# Nanobody design against a cohesin domain-containing protein

The target is a cohesin domain-containing protein.

Target sequence: MASGIKGSSKPSGGTPTYATTALVTATATTTLILAVCNQTAAADTIKVAVIPASVSTSSGAIADQYYIEFDFSLGANTSFERTGITLESGARLIVGSGAGSCSFVAYGLES

Starting nanobody, numbered sequentially along the chain like the target: EVQLVESGGGVVQPGGSLRLSCVASRITVSTNPMAWYRQTPGNQRDWLATIYSDGELNYADSVKGRFTVSRDNAKNTVYLQMNSLRPEDTALYYCRDLKDSYWGQGTLVTVSS

All structures and binding effects described here are computed, and none is measured.

## CDR3 and CDR2 position 56

The starting nanobody is the first template, and the first mutation is Leu98→Val. This CDR3 leucine rests against target Ala53 and Ser54. Predicted affinity is lower, and the variant has no reliable placement on the target. Valine may be too short to reach the same loop residues.

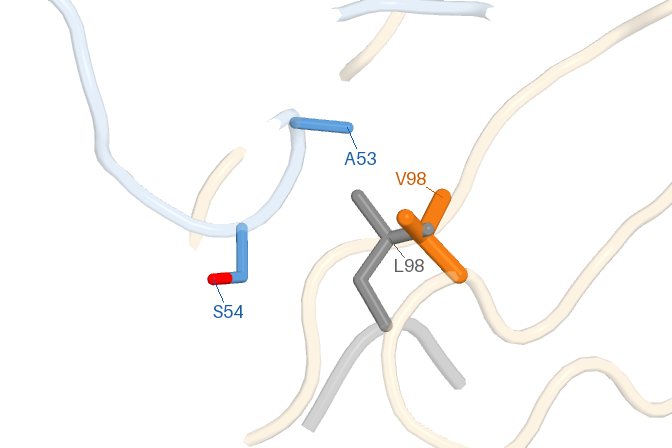
Binder Leu98→Val beside target Ala53 and Ser54, with the old side chain gray, the new one orange and target residues blue. The close-ups each come from a single predicted structure, whose polar contacts are dashed; only those that persist from model to model count as bonds in the text.

Arg96→Ala shortens a CDR3 side chain that only grazes target Glu88 and Ser89. The result is a predicted loss, with an uncertain binding mode. So light a contact explains little, though the arginine may attract the target's glutamate or support its own loop.

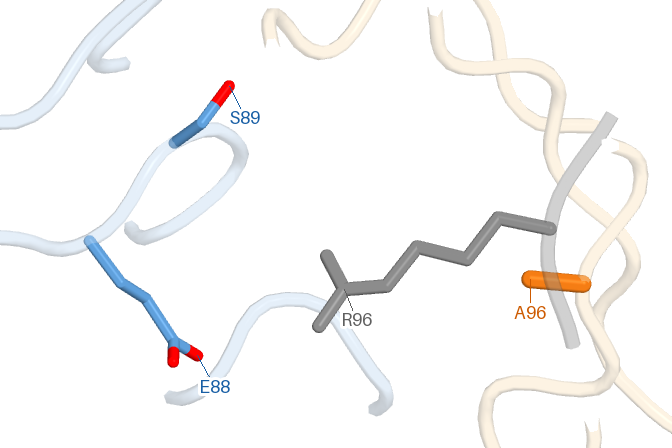
Binder Arg96→Ala near target Glu88 and Ser89.

Leu98→His puts an imidazole ring where leucine meets target Ala53 and Ser54. It is predicted to be deleterious, and no dependable complex emerges. A flat, polar ring is probably a poor substitute for leucine's nonpolar tip.

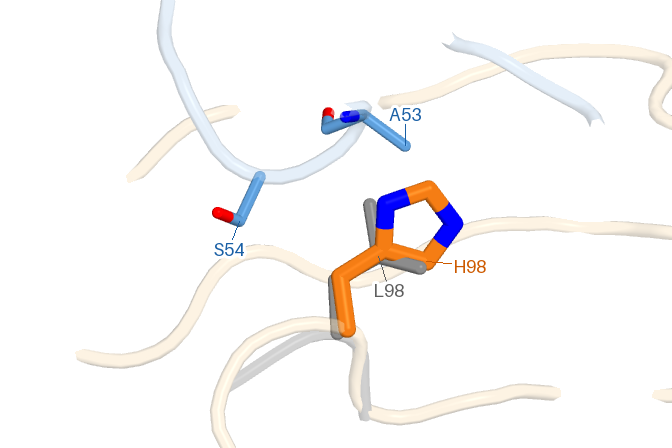
Binder Leu98→His, laid onto the template's pose, beside target Ala53 and Ser54.

In CDR2, Glu56→His replaces a residue in marginal contact with target Thr57. Computed binding goes down, and the histidine's contacts cannot be assigned. The glutamate's faint contact offers no clear explanation, but a rigid ring may be awkward here.

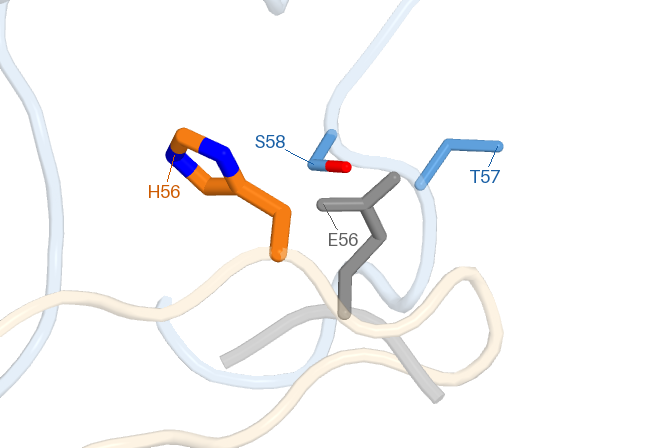
Binder Glu56→His near target Thr57 and Ser58.

Arg96→Ser and Leu98→Val together alter the light touch on target Glu88 and Ser89 and the packing on target Ala53 and Ser54. Predicted affinity is lower, with no settled pose. The valine is already unfavorable alone, so the serine's effect is unknown.

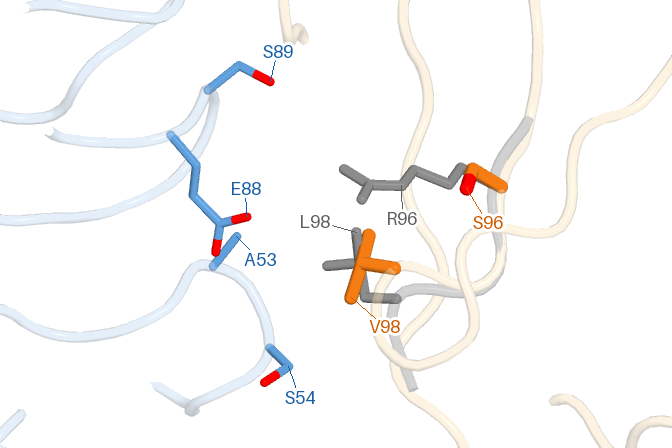
Binder Arg96→Ser and Leu98→Val, laid onto the template's pose, with target Ala53, Ser54, Glu88 and Ser89.

## CDR2 and CDR1 along the target's Ser54–Ser58 loop

The next design combines Tyr52→Arg and Asn58→Asp. Binder Tyr52 lies along target Ser54, Val55 and Ser56 and hydrogen-bonds to the Val55 backbone, while binder Asn58 sits against target Thr57. The pair gives a predicted loss and an ill-defined complex. Charges may be hard to accommodate against this uncharged stretch, though either mutation could be responsible.

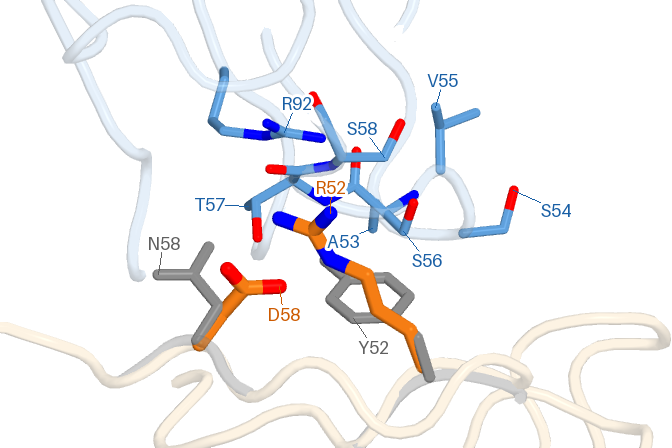
Binder Tyr52→Arg and Asn58→Asp, laid onto the template's pose, with target Ala53 to Ser58 and Arg92.

Tyr52→Arg is then paired with Asn58→Phe, changing the same contacts with target Ser54 to Thr57. Computed binding goes down, again without a trustworthy pose. The shared arginine is a natural suspect, but it is never tested alone.

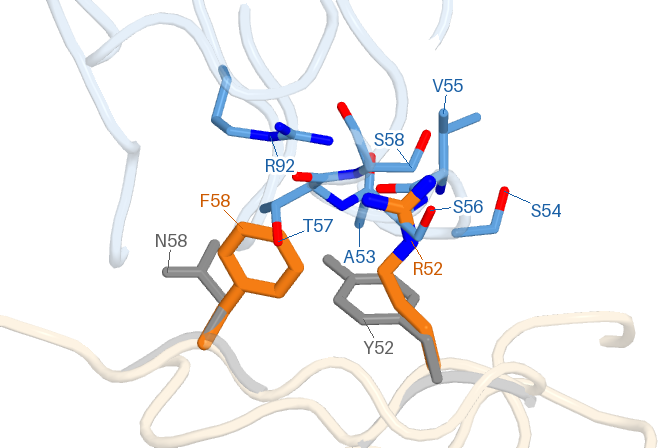
Binder Tyr52→Arg and Asn58→Phe, laid onto the template's pose, with target Ala53 to Ser58 and Arg92.

Tyr52→Gln changes only the residue covering target Ser54 to Ser56. It is predicted to be damaging, and the nanobody's position becomes uncertain. Glutamine can still donate a hydrogen bond, so the missing feature may be the ring's broad face.

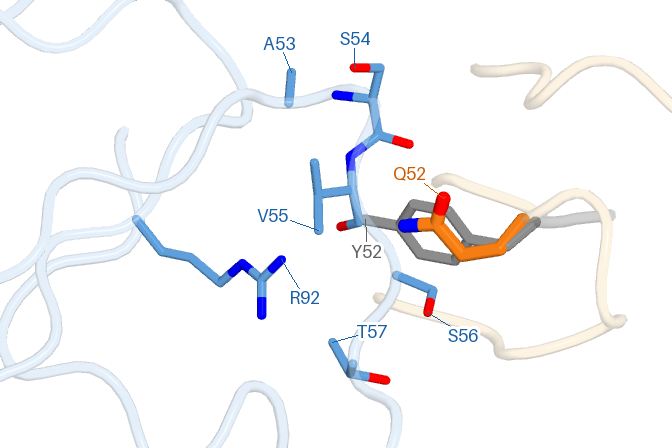
Binder Tyr52→Gln, laid onto the template's pose, with target Ala53 to Thr57 and Arg92.

Pro33→Asn, in CDR1, comes with Tyr52→Leu. Both original residues touch target Ser54, and the tyrosine continues along Val55 and Ser56. Predicted affinity is lower, and no convincing arrangement is found. Losing proline's rigidity, the aromatic ring, or both could account for it.

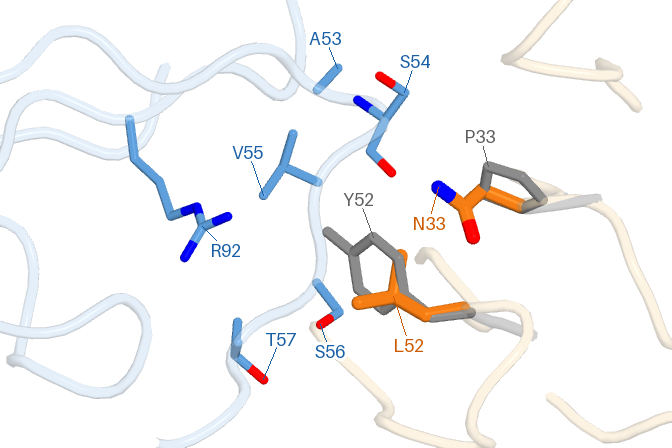
Binder Pro33→Asn and Tyr52→Leu, laid onto the template's pose, with target Ala53 to Thr57 and Arg92.

Asp54→Gly removes a CDR2 side chain that brushes target Ser56 and Ser58. This brings a predicted loss, with the pose in doubt. Glycine may loosen the turn, and it takes away a carboxylate able to accept hydrogen bonds from serines.

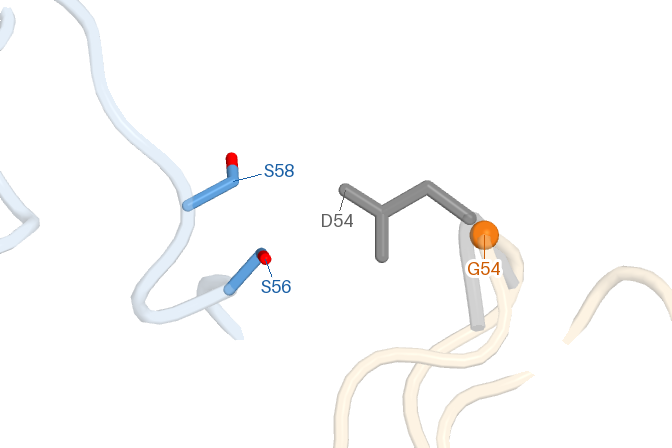
Binder Asp54→Gly near target Ser56 and Ser58.

## CDR2 positions 52 to 58

Glu56→Ala trims the glutamate at the edge of target Thr57. The mutation is predicted to be beneficial, and this design becomes the template. The alanine only skims target Ser56, Thr57 and Ser58, but binder Asp54 gains a hydrogen bond to target Ser58. Since histidine fares worse here, removing the charge seems insufficient, and a small side chain may let CDR2 settle closer.

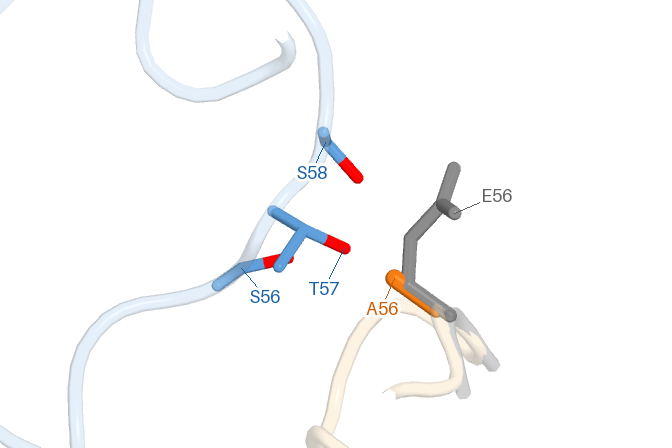
Binder Glu56→Ala beside target Ser56, Thr57 and Ser58.

Tyr52→Trp and Asp54→Glu enlarge two contact residues. In the new template, the tyrosine spans target Ser54 to Thr57 and keeps its backbone hydrogen bond, while the aspartate hydrogen-bonds to target Ser56 and Ser58. Computed binding goes down sharply, leaving no credible pose. The indole may be too large, or the glutamate may overshoot the serines.

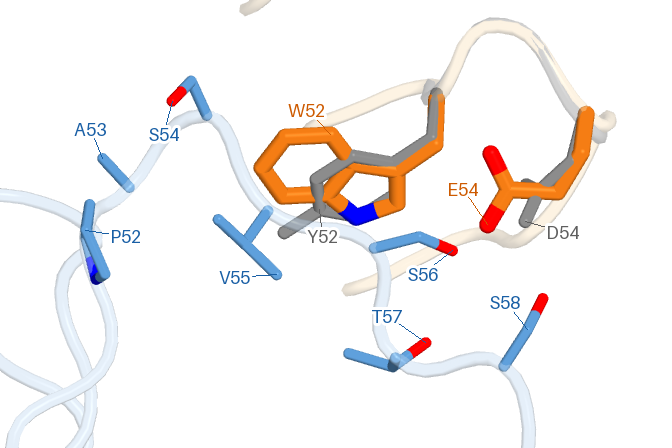
Binder Tyr52→Trp and Asp54→Glu, laid onto the template's pose, with target Pro52 to Ser58.

Tyr52→Thr and Asn58→Thr replace the ring along target Ser54 to Thr57 and the amide against target Thr57. The predicted loss is large, and the interface is unresolved. Threonine probably covers too little of the loop at position 52, although the two effects cannot be separated.

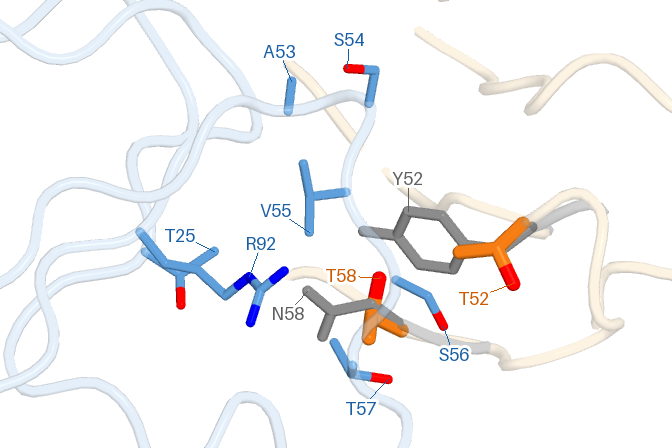
Binder Tyr52→Thr and Asn58→Thr, laid onto the template's pose, with target Thr25, Ala53 to Thr57 and Arg92.

Tyr52→Phe removes just the hydroxyl from the residue that hydrogen-bonds to the backbone of target Val55. Predicted affinity is higher, and the mutation joins Ala56 in the template. The phenylalanine packs along target Ser54, Val55 and Ser56 without that bond. The ring therefore seems to be what matters, and the hydroxyl's bond may not repay the cost of shedding water.

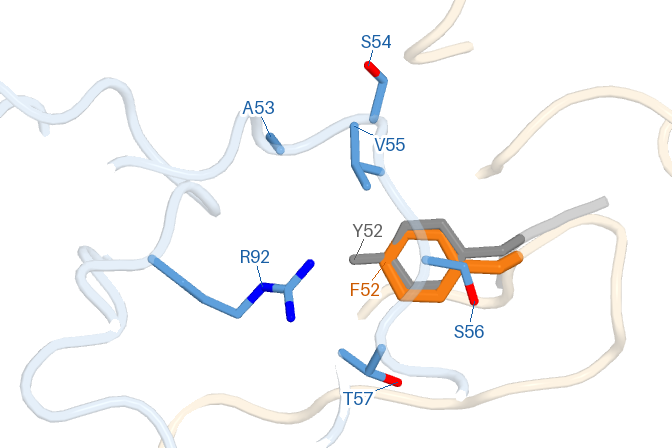
Binder Tyr52→Phe with target Ala53 to Thr57 and Arg92.

Leu57→Gln and Asn58→Gln both face target Thr57, which the leucine scarcely reaches and the asparagine packs against. Together they are predicted to be strongly deleterious, with no well-defined complex. The leucine may help hold CDR2 in shape, or a longer amide may fit poorly at position 58.

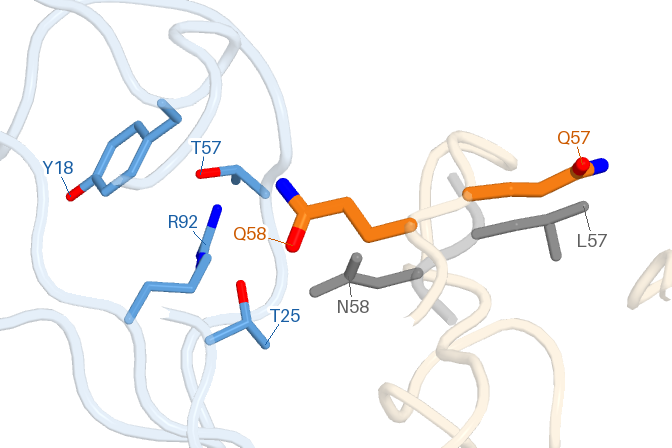
Binder Leu57→Gln and Asn58→Gln with target Tyr18, Thr25, Thr57 and Arg92.

Phe52→Val and Asp54→Glu alter the ring on target Ser54 to Ser56 and the hydrogen bonds to target Ser56 and Ser58. Predicted affinity is much lower, and the pose is unreliable. Valine offers less surface and glutamate moves the carboxylate outward, so both contacts may suffer.

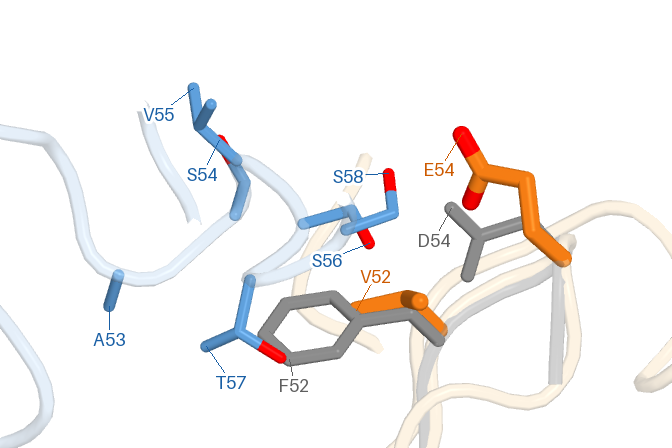
Binder Phe52→Val and Asp54→Glu, laid onto the template's pose, with target Ala53 to Ser58.

## CDR1, CDR2 and CDR3 around the target loop

Pro33→Ile exchanges the CDR1 residue resting on target Ser54. Computed binding goes down steeply, and the nanobody cannot be placed with confidence. Isoleucine is also nonpolar, which suggests that proline's compact shape or backbone restraint is the useful property.

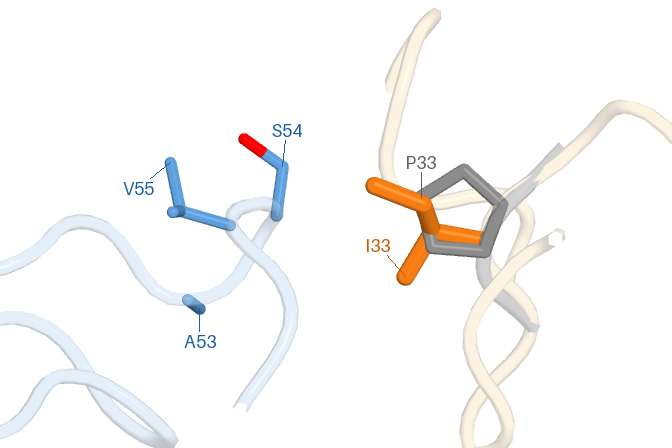
Binder Pro33→Ile, laid onto the template's pose, beside target Ala53, Ser54 and Val55.

Ser53→Asp and Asn58→Leu change a binder serine with no lasting target contact and the asparagine against target Thr57. The pair yields a predicted gain and is carried into the template. Binder Asp53 likewise makes no steady contact, whereas Leu58 packs against both Thr57 and Arg92 of the target. Leucine plausibly suits the threonine's methyl group and the arginine's aliphatic stem, but an indirect contribution from the aspartate remains possible.

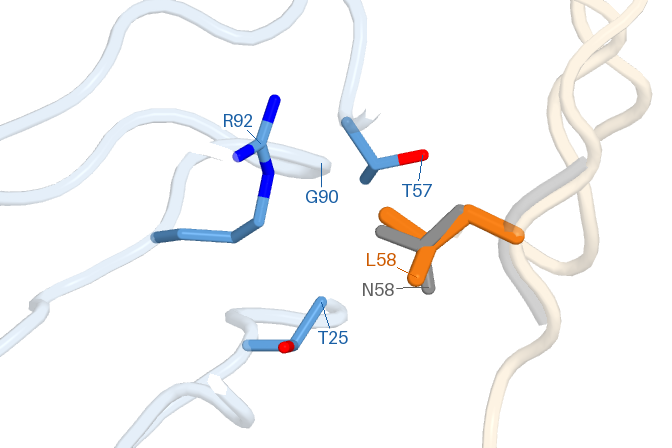
Binder Asn58→Leu with target Thr25, Thr57, Gly90 and Arg92.

Asp54→Gln and Leu98→Ile affect the hydrogen bonds to target Ser56 and Ser58 and the packing on target Ala53 and Ser54. The combination is predicted to be severely damaging, and its contacts cannot be established. Glutamine is longer than aspartate and neutral, while isoleucine branches nearer the backbone than leucine. Either could disturb the fit.

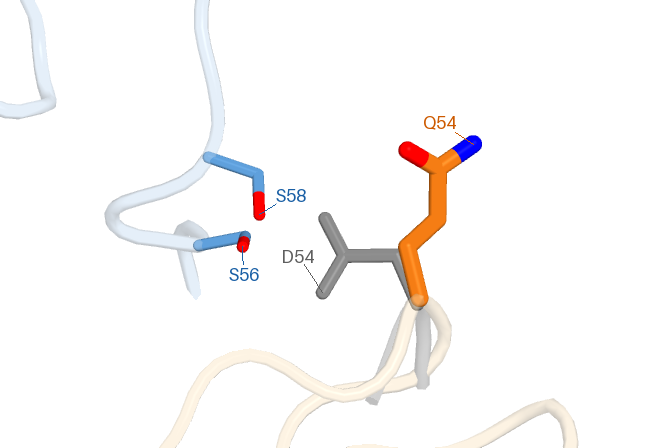
Binder Asp54→Gln, laid onto the template's pose, near target Ser56 and Ser58.

## The whole complex

The best design carries Tyr52→Phe, Ser53→Asp, Glu56→Ala and Asn58→Leu, all in CDR2. Its predicted affinity is far higher than that of the starting nanobody, and its interface is modelled with confidence.

Final sequence: EVQLVESGGGVVQPGGSLRLSCVASRITVSTNPMAWYRQTPGNQRDWLATIFDDGALLYADSVKGRFTVSRDNAKNTVYLQMNSLRPEDTALYYCRDLKDSYWGQGTLVTVSS

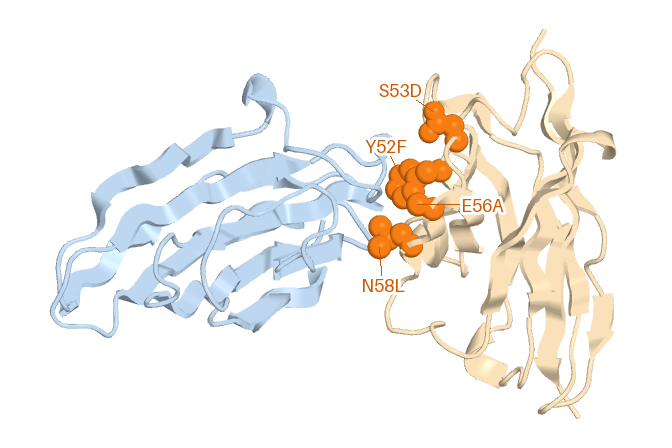
The final complex, with the target pale blue, the binder pale orange and side chains that differ from the start as orange spheres.

## What this target wants from a binder

The predictions favor a close, mostly nonpolar fit along the target's Ala53–Ser58 loop. Binder position 52 does best with phenylalanine, which covers target Ser54 to Thr57 in the final complex. Binder Pro33 meets target Ser54, Leu98 meets target Ala53 and Ser54, and Asp54 supplies a short carboxylate for target Ser56 and Ser58. A small residue is favored at binder position 56. Leucine at 58 reaches target Thr57 and Arg92, though its benefit is seen only alongside Asp53.

The framework carries the rest of the modelled interface. Binder Trp47 lies against target Thr25, Thr27, Ser89 and Gly90, with a main-chain hydrogen bond to Thr27. Binder Tyr37 packs against and hydrogen-bonds to target Ser89, and Gln44 does the same with target Ser111, bonding to its backbone. These positions are never mutated, so their preferences are untested.

The predictions disfavor replacing binder Pro33, Asp54, Arg96 or Leu98, putting histidine at 56, or placing anything tried other than phenylalanine or tyrosine at 52. Many of these mutations appear only in pairs and none gives a reliable pose, so the choices to avoid are clearer than the structural reasons for avoiding them.